# A minibinder on the helices and strands of EthD

The binder covered a surface of EthD, a protein from Actinomycetes, formed by two helical stretches, a loop and the adjoining strands. Small and hydrophobic side chains made up much of this surface, with charged residues around its rim. All structures were models, and the binding outcomes were predicted from them rather than measured.

Target sequence: MYQLTAVYAHPADPESFVAHYRDTHAKIAAQLPGAAFYDWHVCETLDGSTPPFFLAAVIGWESKDVAIASLGSDVGQRAVADLANFADAGCEMQFGEVTVEVPRP

Starting binder, 92 residues: GESEEEEEARLAAEFTEEEKEIILIAILEMARFLARGGGKNRPEGERQYSELRERVRRIGSPALRFFLRRFGFFFLERVYSPEEVQELVRED

Backbone model:
Amino acid sequence: MYQLTAVYAHPADPESFVAHYRDTHAKIAAQLPGAAFYDWHVCETLDGSTPPFFLAAVIGWESKDVAIASLGSDVGQRAVADLANFADAGCEMQFGEVTVEVPRP
Amino acid sequence: GESEEEEEARLAAEFTEEEKEIILIAILEMARFLARGGGKNRPEGERQYSELRERVRRIGSPALRFFLRRFGFFFLERVYSPEEVQELVRED
Repeated sequence: MYQLTAVYAHPADPESFVAHYRDTHAKIAAQLPGAAFYDWHVCETLDGSTPPFFLAAVIGWESKDVAIASLGSDVGQRAVADLANFADAGCEMQFGEVTVEVPRP
Repeated sequence: GESEEEEEARLAAEFTEEEKEIILIAILEMARFLARGGGKNRPEGERQYSELRERVRRIGSPALRFFLRRFGFFFLERVYSPEEVQELVRED
């Protein structure tokens, strides 16, 4: 299992960011070929302080080969291109091999 | 005929491990560029794109160049005018 982890910085307009992410970006990314899972969440703290990142997402594939084919597809190109439409505060992304301790339901 | 998705999977399976890593790095750097407001910060975006092209050129293979040409043109068109894209790729 091979995973992309993405974290997004705090945007100037959080409601606009989430609306675009939910209604456009996530709909594109959910169509990524070969994706075994894709989840995202708006970050929070327990004390009401500002969390280090605003939104985090993970996408996994069976292998590095599947991830490359997925991200290089027309859907993958559209997903990455869409970042310019909402992620102006920036994001950090990293790939990694997944060690599964508890399988997803 | 082979669908576009089947073709991409076949091409990806032909890359060496080093080429696969470079492809993934290129995808990450382009994504970071776009997320940093690449079209709004054109001098920084042009520098990052130039660094990516140089890195790929040093290690590149025909298959890797084919892949990144398709990927790179799509992203360039989000940042630059058609005339600017023609200028940037004329050296290739």

Each design was made from the current lead, initially the starting binder, and compared with it. Mutations always refer to the binder.

## The central helix and its neighbours

With L34V and F71K in place, the binder was predicted to underperform the current lead. In helix 2, L34 had rested on target V80 and A84, while F71 in helix 4 had covered target G72, Q77 and V80. No reliable pose emerged, perhaps because a shorter side chain and a new charge both disturbed the packing around target V80.

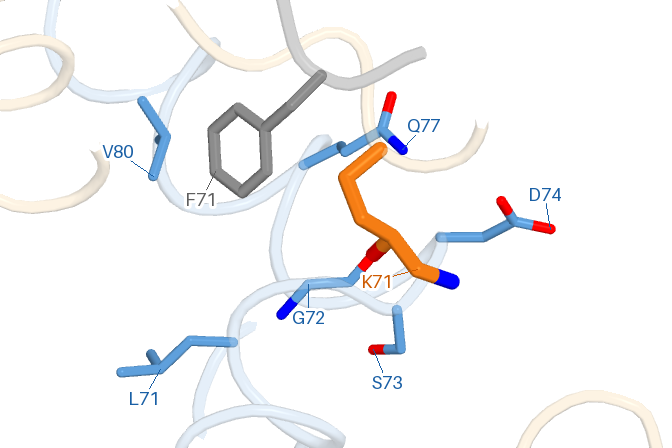
F71K near target G72, Q77 and V80, with the old side chain gray, the new one orange and target residues blue. Here and below, any dashes link polar atoms that lie close in one sampled model; the text goes by what most predictions agree on, which may be fewer bonds.

For the E4D and R32L variant, predicted affinity declined, and the binding mode was uncertain. Aspartate kept the negative charge that E4, in helix 1, had placed near target D74. Leucine could not replace the salt bridge from R32, in helix 2, to target E92.

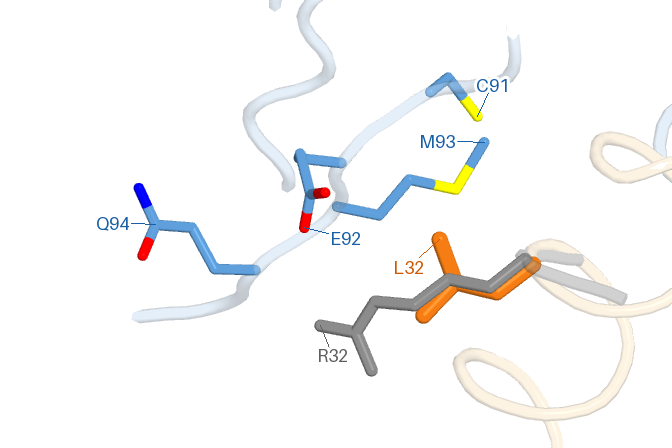
R32L beside target C91, E92 and M93.

With L24I, K40L and F75Y, the binder was expected to grip the target less well. L24, in helix 2, had nestled among target Y2, K64, I68 and F95, whereas loop residue K40 only grazed target D88 and F75 had no stable contact. A poor fit of the branched isoleucine was plausible, but no dependable pose was available to confirm it.

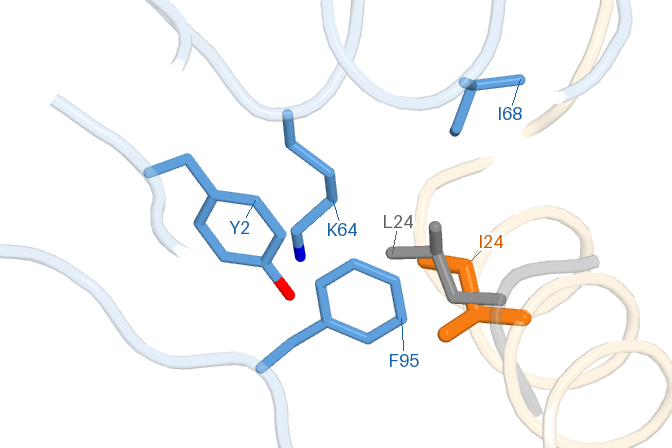
L24I among target Y2, K64, I68 and F95, with the variant laid onto the earlier pose.

Installing E21Q, I27W and A35V in helix 2 gave an inferior binder in the prediction, again without a trustworthy pose. E21 had paired with target K64, I27 had lain against target L71, and A35 had sat on target G90 and C91, hydrogen-bonding backbone to backbone with G90. Lost charge or added bulk could have been responsible.

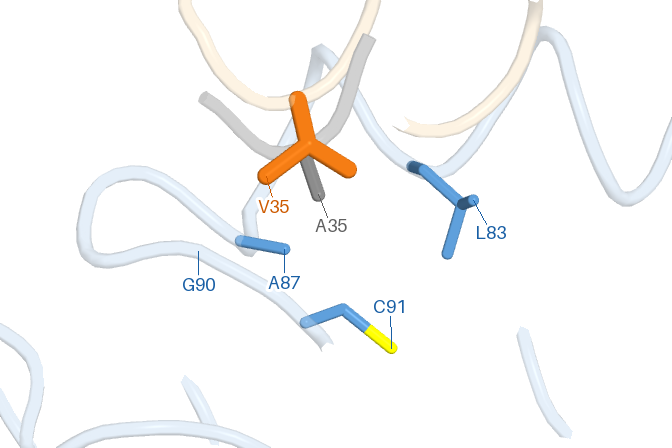
A35V near target A87, G90 and C91.

Carrying A35M and R78N, the modelled complex appeared less stable than the current lead and could not be positioned reliably. Methionine may have crowded the close approach to target G90. In helix 5, asparagine may have been too short to keep the packing of R78 on target A81 and its hydrogen bond to target N85.

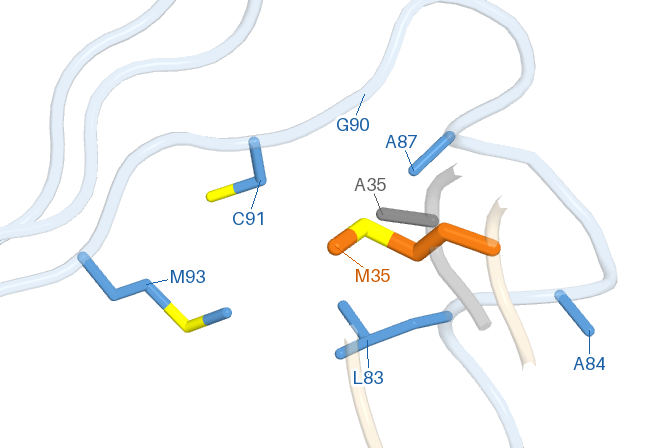
A35M near target L83, A87, G90 and C91.

## The helical face and the strand edge

With E4Q, M30Q and F71I in place, the binder was predicted to outbind the current lead, and replaced it. Q4 removed the like charge near target D74, Q30 in helix 2 brushed target V80, and I71 kept target G72 and Q77 while releasing V80. Binder I23 and F67 now packed on target I68, although binder E21 lost its salt bridge to target K64. Relieved repulsion and closer packing could both have contributed.

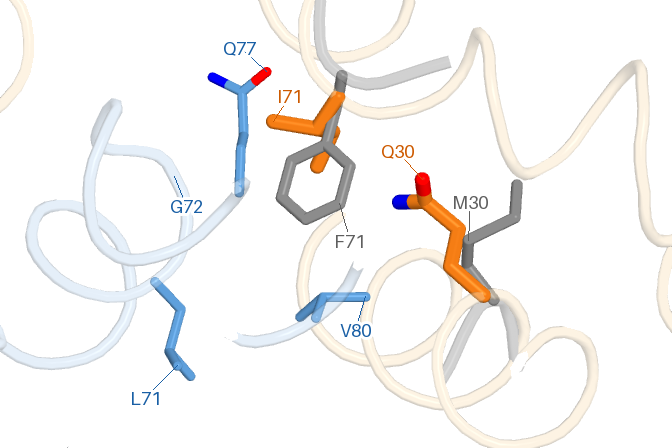
F71I and M30Q near target L71, G72, Q77 and V80.

For the A9L, L28Q and I71M variant, computed affinity improved, making it the current lead. Where A9 in helix 1 had scarcely reached target A69, leucine spread over target D65, V66 and A69. Q28, in helix 2, traded packing on target M93 and F95 for a hydrogen bond to the M93 backbone, a natural partner for an amide. M71 touched the target only lightly, while binder A12, Q30 and A35 gained packing on target A69, V80 and A87, respectively. No single mutation could be credited.

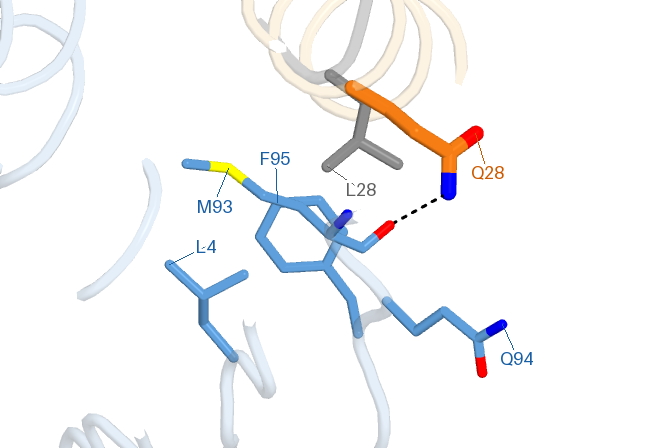
L28Q beside target M93, Q94 and F95.

With A12N and L24R, the predicted grip was far worse, and no credible pose remained. A12, in helix 1, had fitted against target D65, I68 and A69, where asparagine may have lacked room. Arginine would have brought a positive charge into the largely hydrophobic site of L24, beside target K64.

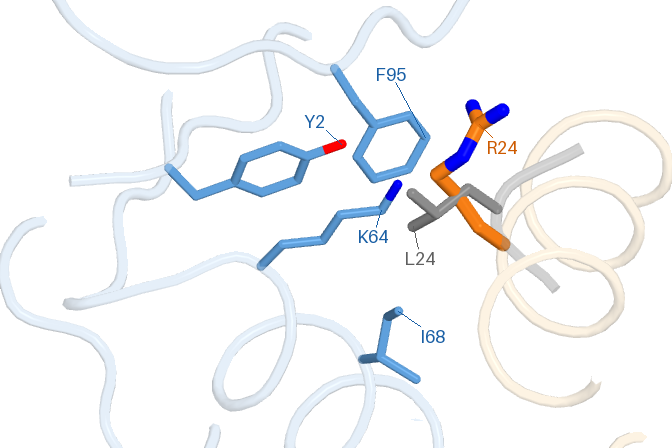
L24R among target Y2, K64, I68 and F95.

Installing A13E, A26V and L34A gave a roughly equivalent binder in the model, and the current lead was kept. E13, in helix 1, packed on target D65, V26 stayed clear of the target, and A34 only skimmed target V80, L83 and A84. Binder A12 and Q30 also lost packing on target A69 and V80. Leucine at position 34 therefore seemed dispensable, at least in this combination.

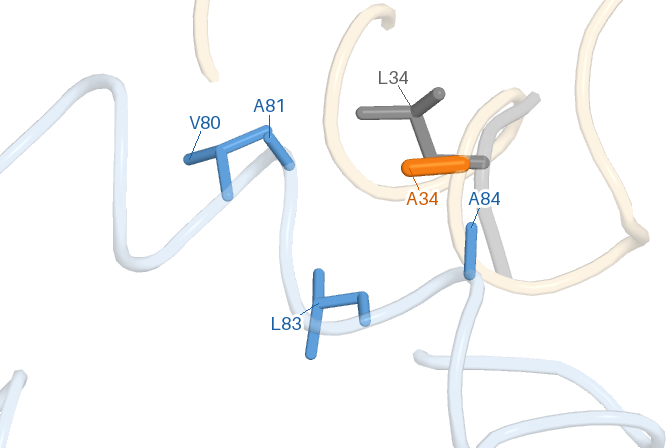
L34A facing target V80, L83 and A84.

## Helix 1 and the margins of the interface

Carrying E8I, A13Q and R36E, the complex was predicted to be less stable than the current lead. In helix 1, E8 had packed on target A69 and S73, but isoleucine kept only A69, while Q13 settled against target D65. Loop residue 36 lost its faint contact with target D88, possibly through repulsion between the two acids.

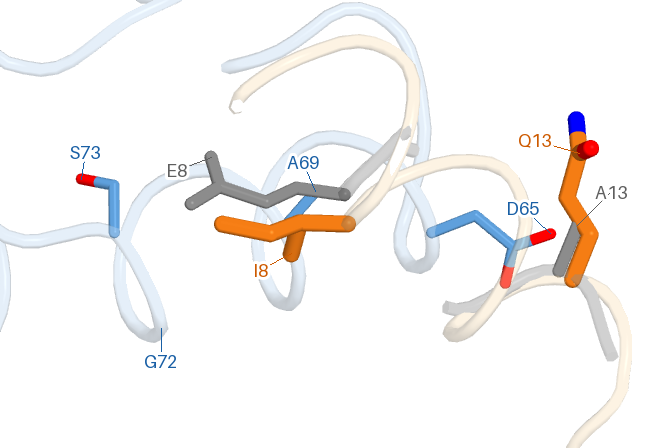
E8I and A13Q near target D65, A69 and S73.

With E8L and R78N in place, the binder was expected to outbind the current lead, and both mutations were carried forward. L8 retained target A69 and S73, presumably suiting this uncharged patch. Binder Q4 gained packing on target S73 and a hydrogen bond to the target D74 backbone, although binder A12 slipped off target A69. Position 78 now had no steady contact as either residue, which pointed to L8 without isolating it.

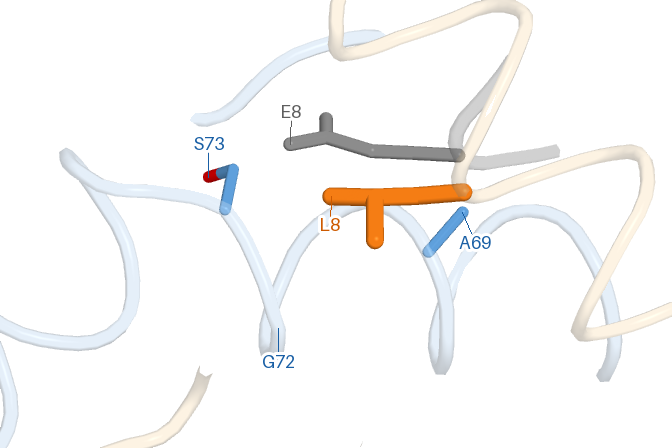
E8L against target A69, G72 and S73.

For the E5Q and A35M variant, predicted affinity fell. Q5, in helix 1, kept target P33 and added A69, which binder L9 relinquished. M35 still packed on target A87, G90 and C91, but the backbone hydrogen bonds of A35 to target D88 and G90 disappeared, suggesting that the larger side chain held the backbones apart.

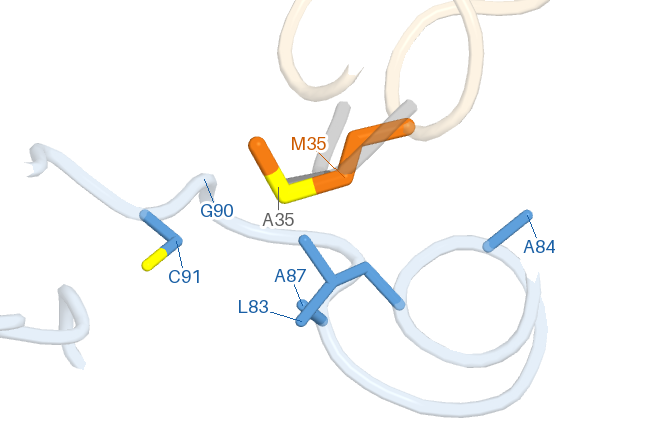
A35M against target A87, G90 and C91.

With Q28S and M71Y, the modelled binder gripped the target less well. Serine, probably too short, lost the hydrogen bond to the target M93 backbone and merely brushed M93 and F95. Y71 exchanged the packing of methionine on target G72 for a hydrogen bond from its own backbone to target Q77.

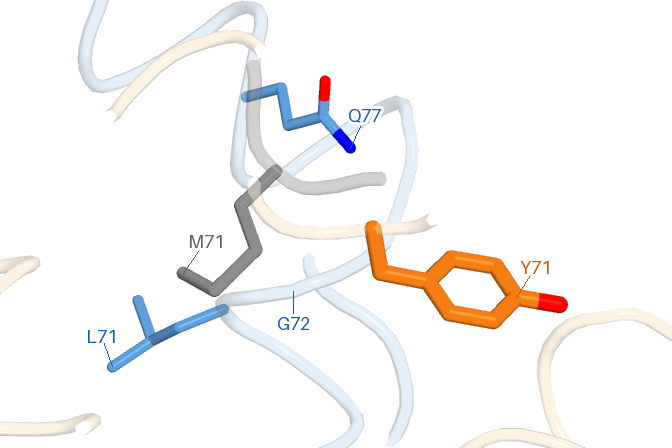
M71Y near target L71, G72 and Q77.

Installing L8T and A13I produced an inferior binder by prediction. T8 packed on target A69 and G72 in place of A69 and S73, I13 leaned on target D65, and binder A12 regained target A69. As with isoleucine, a β-branched residue at position 8 had missed S73, although both designs also altered position 13.

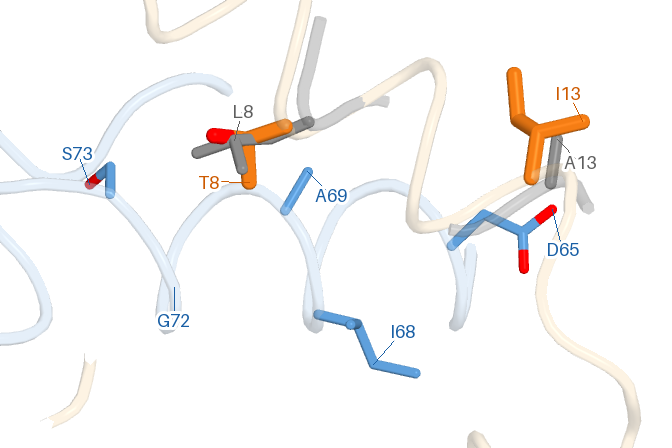
L8T and A13I near target D65, A69, G72 and S73.

Carrying L8I and L24Y, the computed complex appeared far less stable than the current lead and had no well-defined pose. Isoleucine replaced the leucine on target A69 and S73, and tyrosine may have overfilled the space among target Y2, K64, I68 and F95.

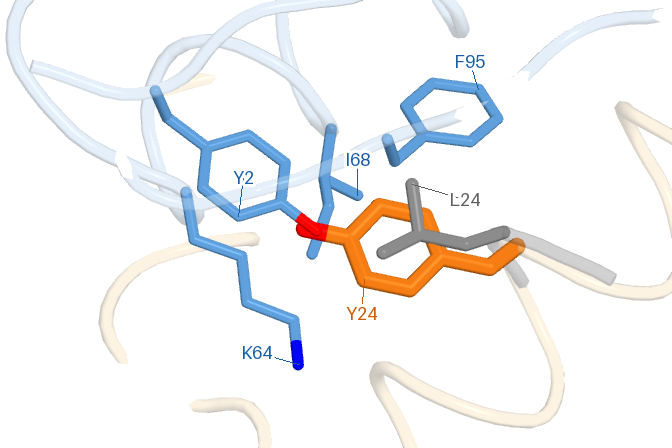
L24Y among target Y2, K64, I68 and F95.

## The acidic rim and the loop beside the strand

With L8E and R32A in place, the binder was predicted to fall short of the current lead. E8 still packed on target A69 and S73, but binder Q4 lost its S73 packing and D74 backbone bond, and binder R70 its salt bridge to D74. The restored charge may have unsettled this acidic corner. A32 gave up the salt bridge to target E92 and only grazed target C91.

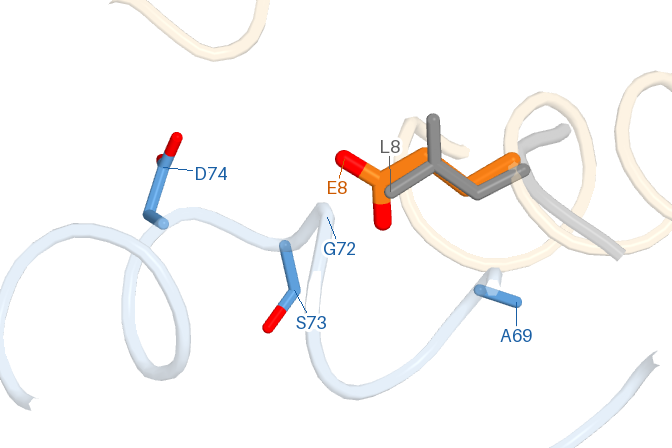
L8E near target A69, S73 and D74.

For the R32N and F67K variant, predicted affinity declined sharply. N32 retained only faint contact with target C91, E92 and M93, and K67 in helix 4 abandoned the packing of phenylalanine on target I68 and G72. Binder Q30 left target V80, and binder R70 lost its salt bridge to target D74. New contacts from the binder G72 backbone to target Q77, and from binder F73 to target G72, apparently did not compensate.

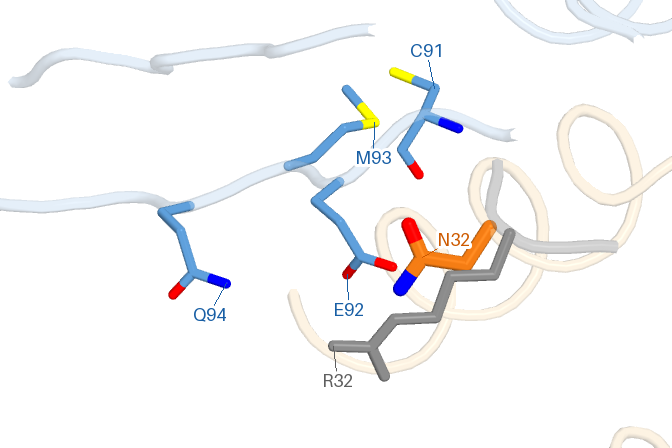
R32N beside target C91, E92 and M93.

With Q4D, A26V and A35M, the binder was expected to hold the target more weakly. Q4 had packed on target S73 and D74 and hydrogen-bonded to the latter, whereas aspartate put a like charge beside it. V26 again made no steady contact. M35 added packing on target L83 but once more forfeited the backbone bonds to target D88 and G90.

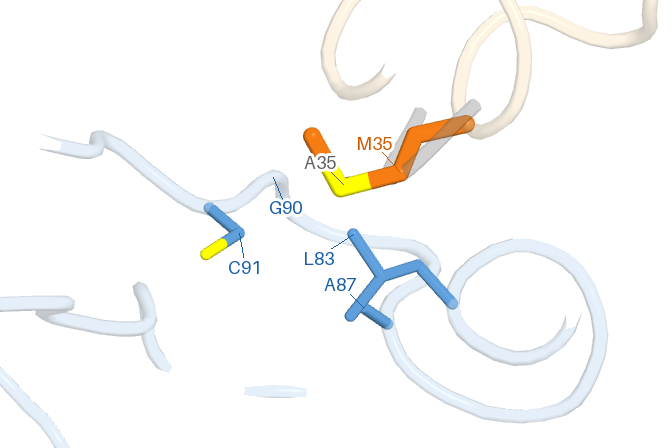
A35M among target L83, A87, G90 and C91.

Installing L64V, R70M and V79F yielded an inferior binder in the model. Positions 64 and 79, in helices 4 and 5, had no stable target contact before or after. M70, in helix 4, kept its backbone hydrogen bond to target Q77 but lost the salt bridge to target D74, a plausible cause. Binder I23 also came away from target I68.

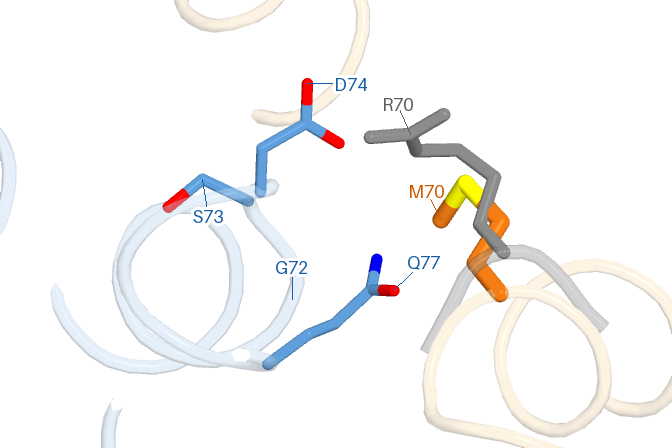
R70M near target D74 and Q77.

## What the target asked of a binder

The best design carried E4Q, E8L, A9L, L28Q, M30Q, F71M and R78N. It was predicted to bind far better than the starting binder, with a confidently modelled interface.

Its sequence: GESQEEELLRLAAEFTEEEKEIILIAIQEQARFLARGGGKNRPEGERQYSELRERVRRIGSPALRFFLRRMGFFFLENVYSPEEVQELVRED

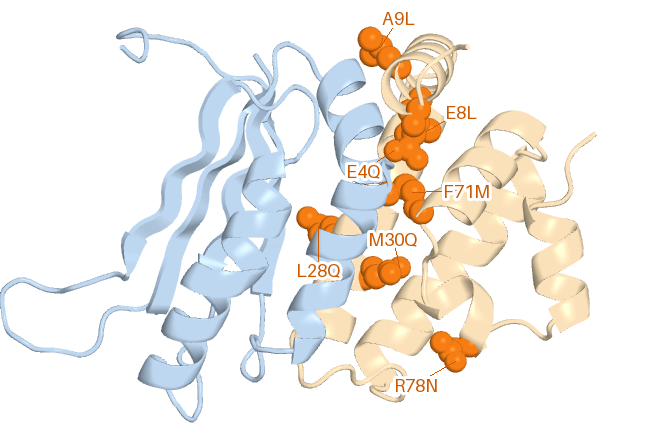
The whole final complex, with the target pale blue, the binder pale orange and side chains that differ from the start as orange spheres.

Because mutations always came in groups, preferences at single positions remained inferences. The predictions favored a hydrophobic centre, with binder L24 among target Y2, K64, I68 and F95, binder A12, I23 and F67 around target I68, and binder I27 and A31 on target L71 and M93. Leucines at binder positions 8 and 9 suited the patch around target A69, and a small residue at 35 let the backbone bond with target D88 and G90.

Around this centre, the predictions favored complementary polar groups: a neutral amide at binder position 4 and arginine at 70 for target D74, arginine at 32 for target E92, and glutamine at 28 for the target M93 backbone. Binder E17 and K20 paired with target K64 and D65 in the best design, though neither was varied.

The changes to avoid, by the same predictions, were acids near target D74, bulk at binder position 35, β-branching at 8, lysine at 67, and replacement of L24 or either of the arginines at 32 and 70.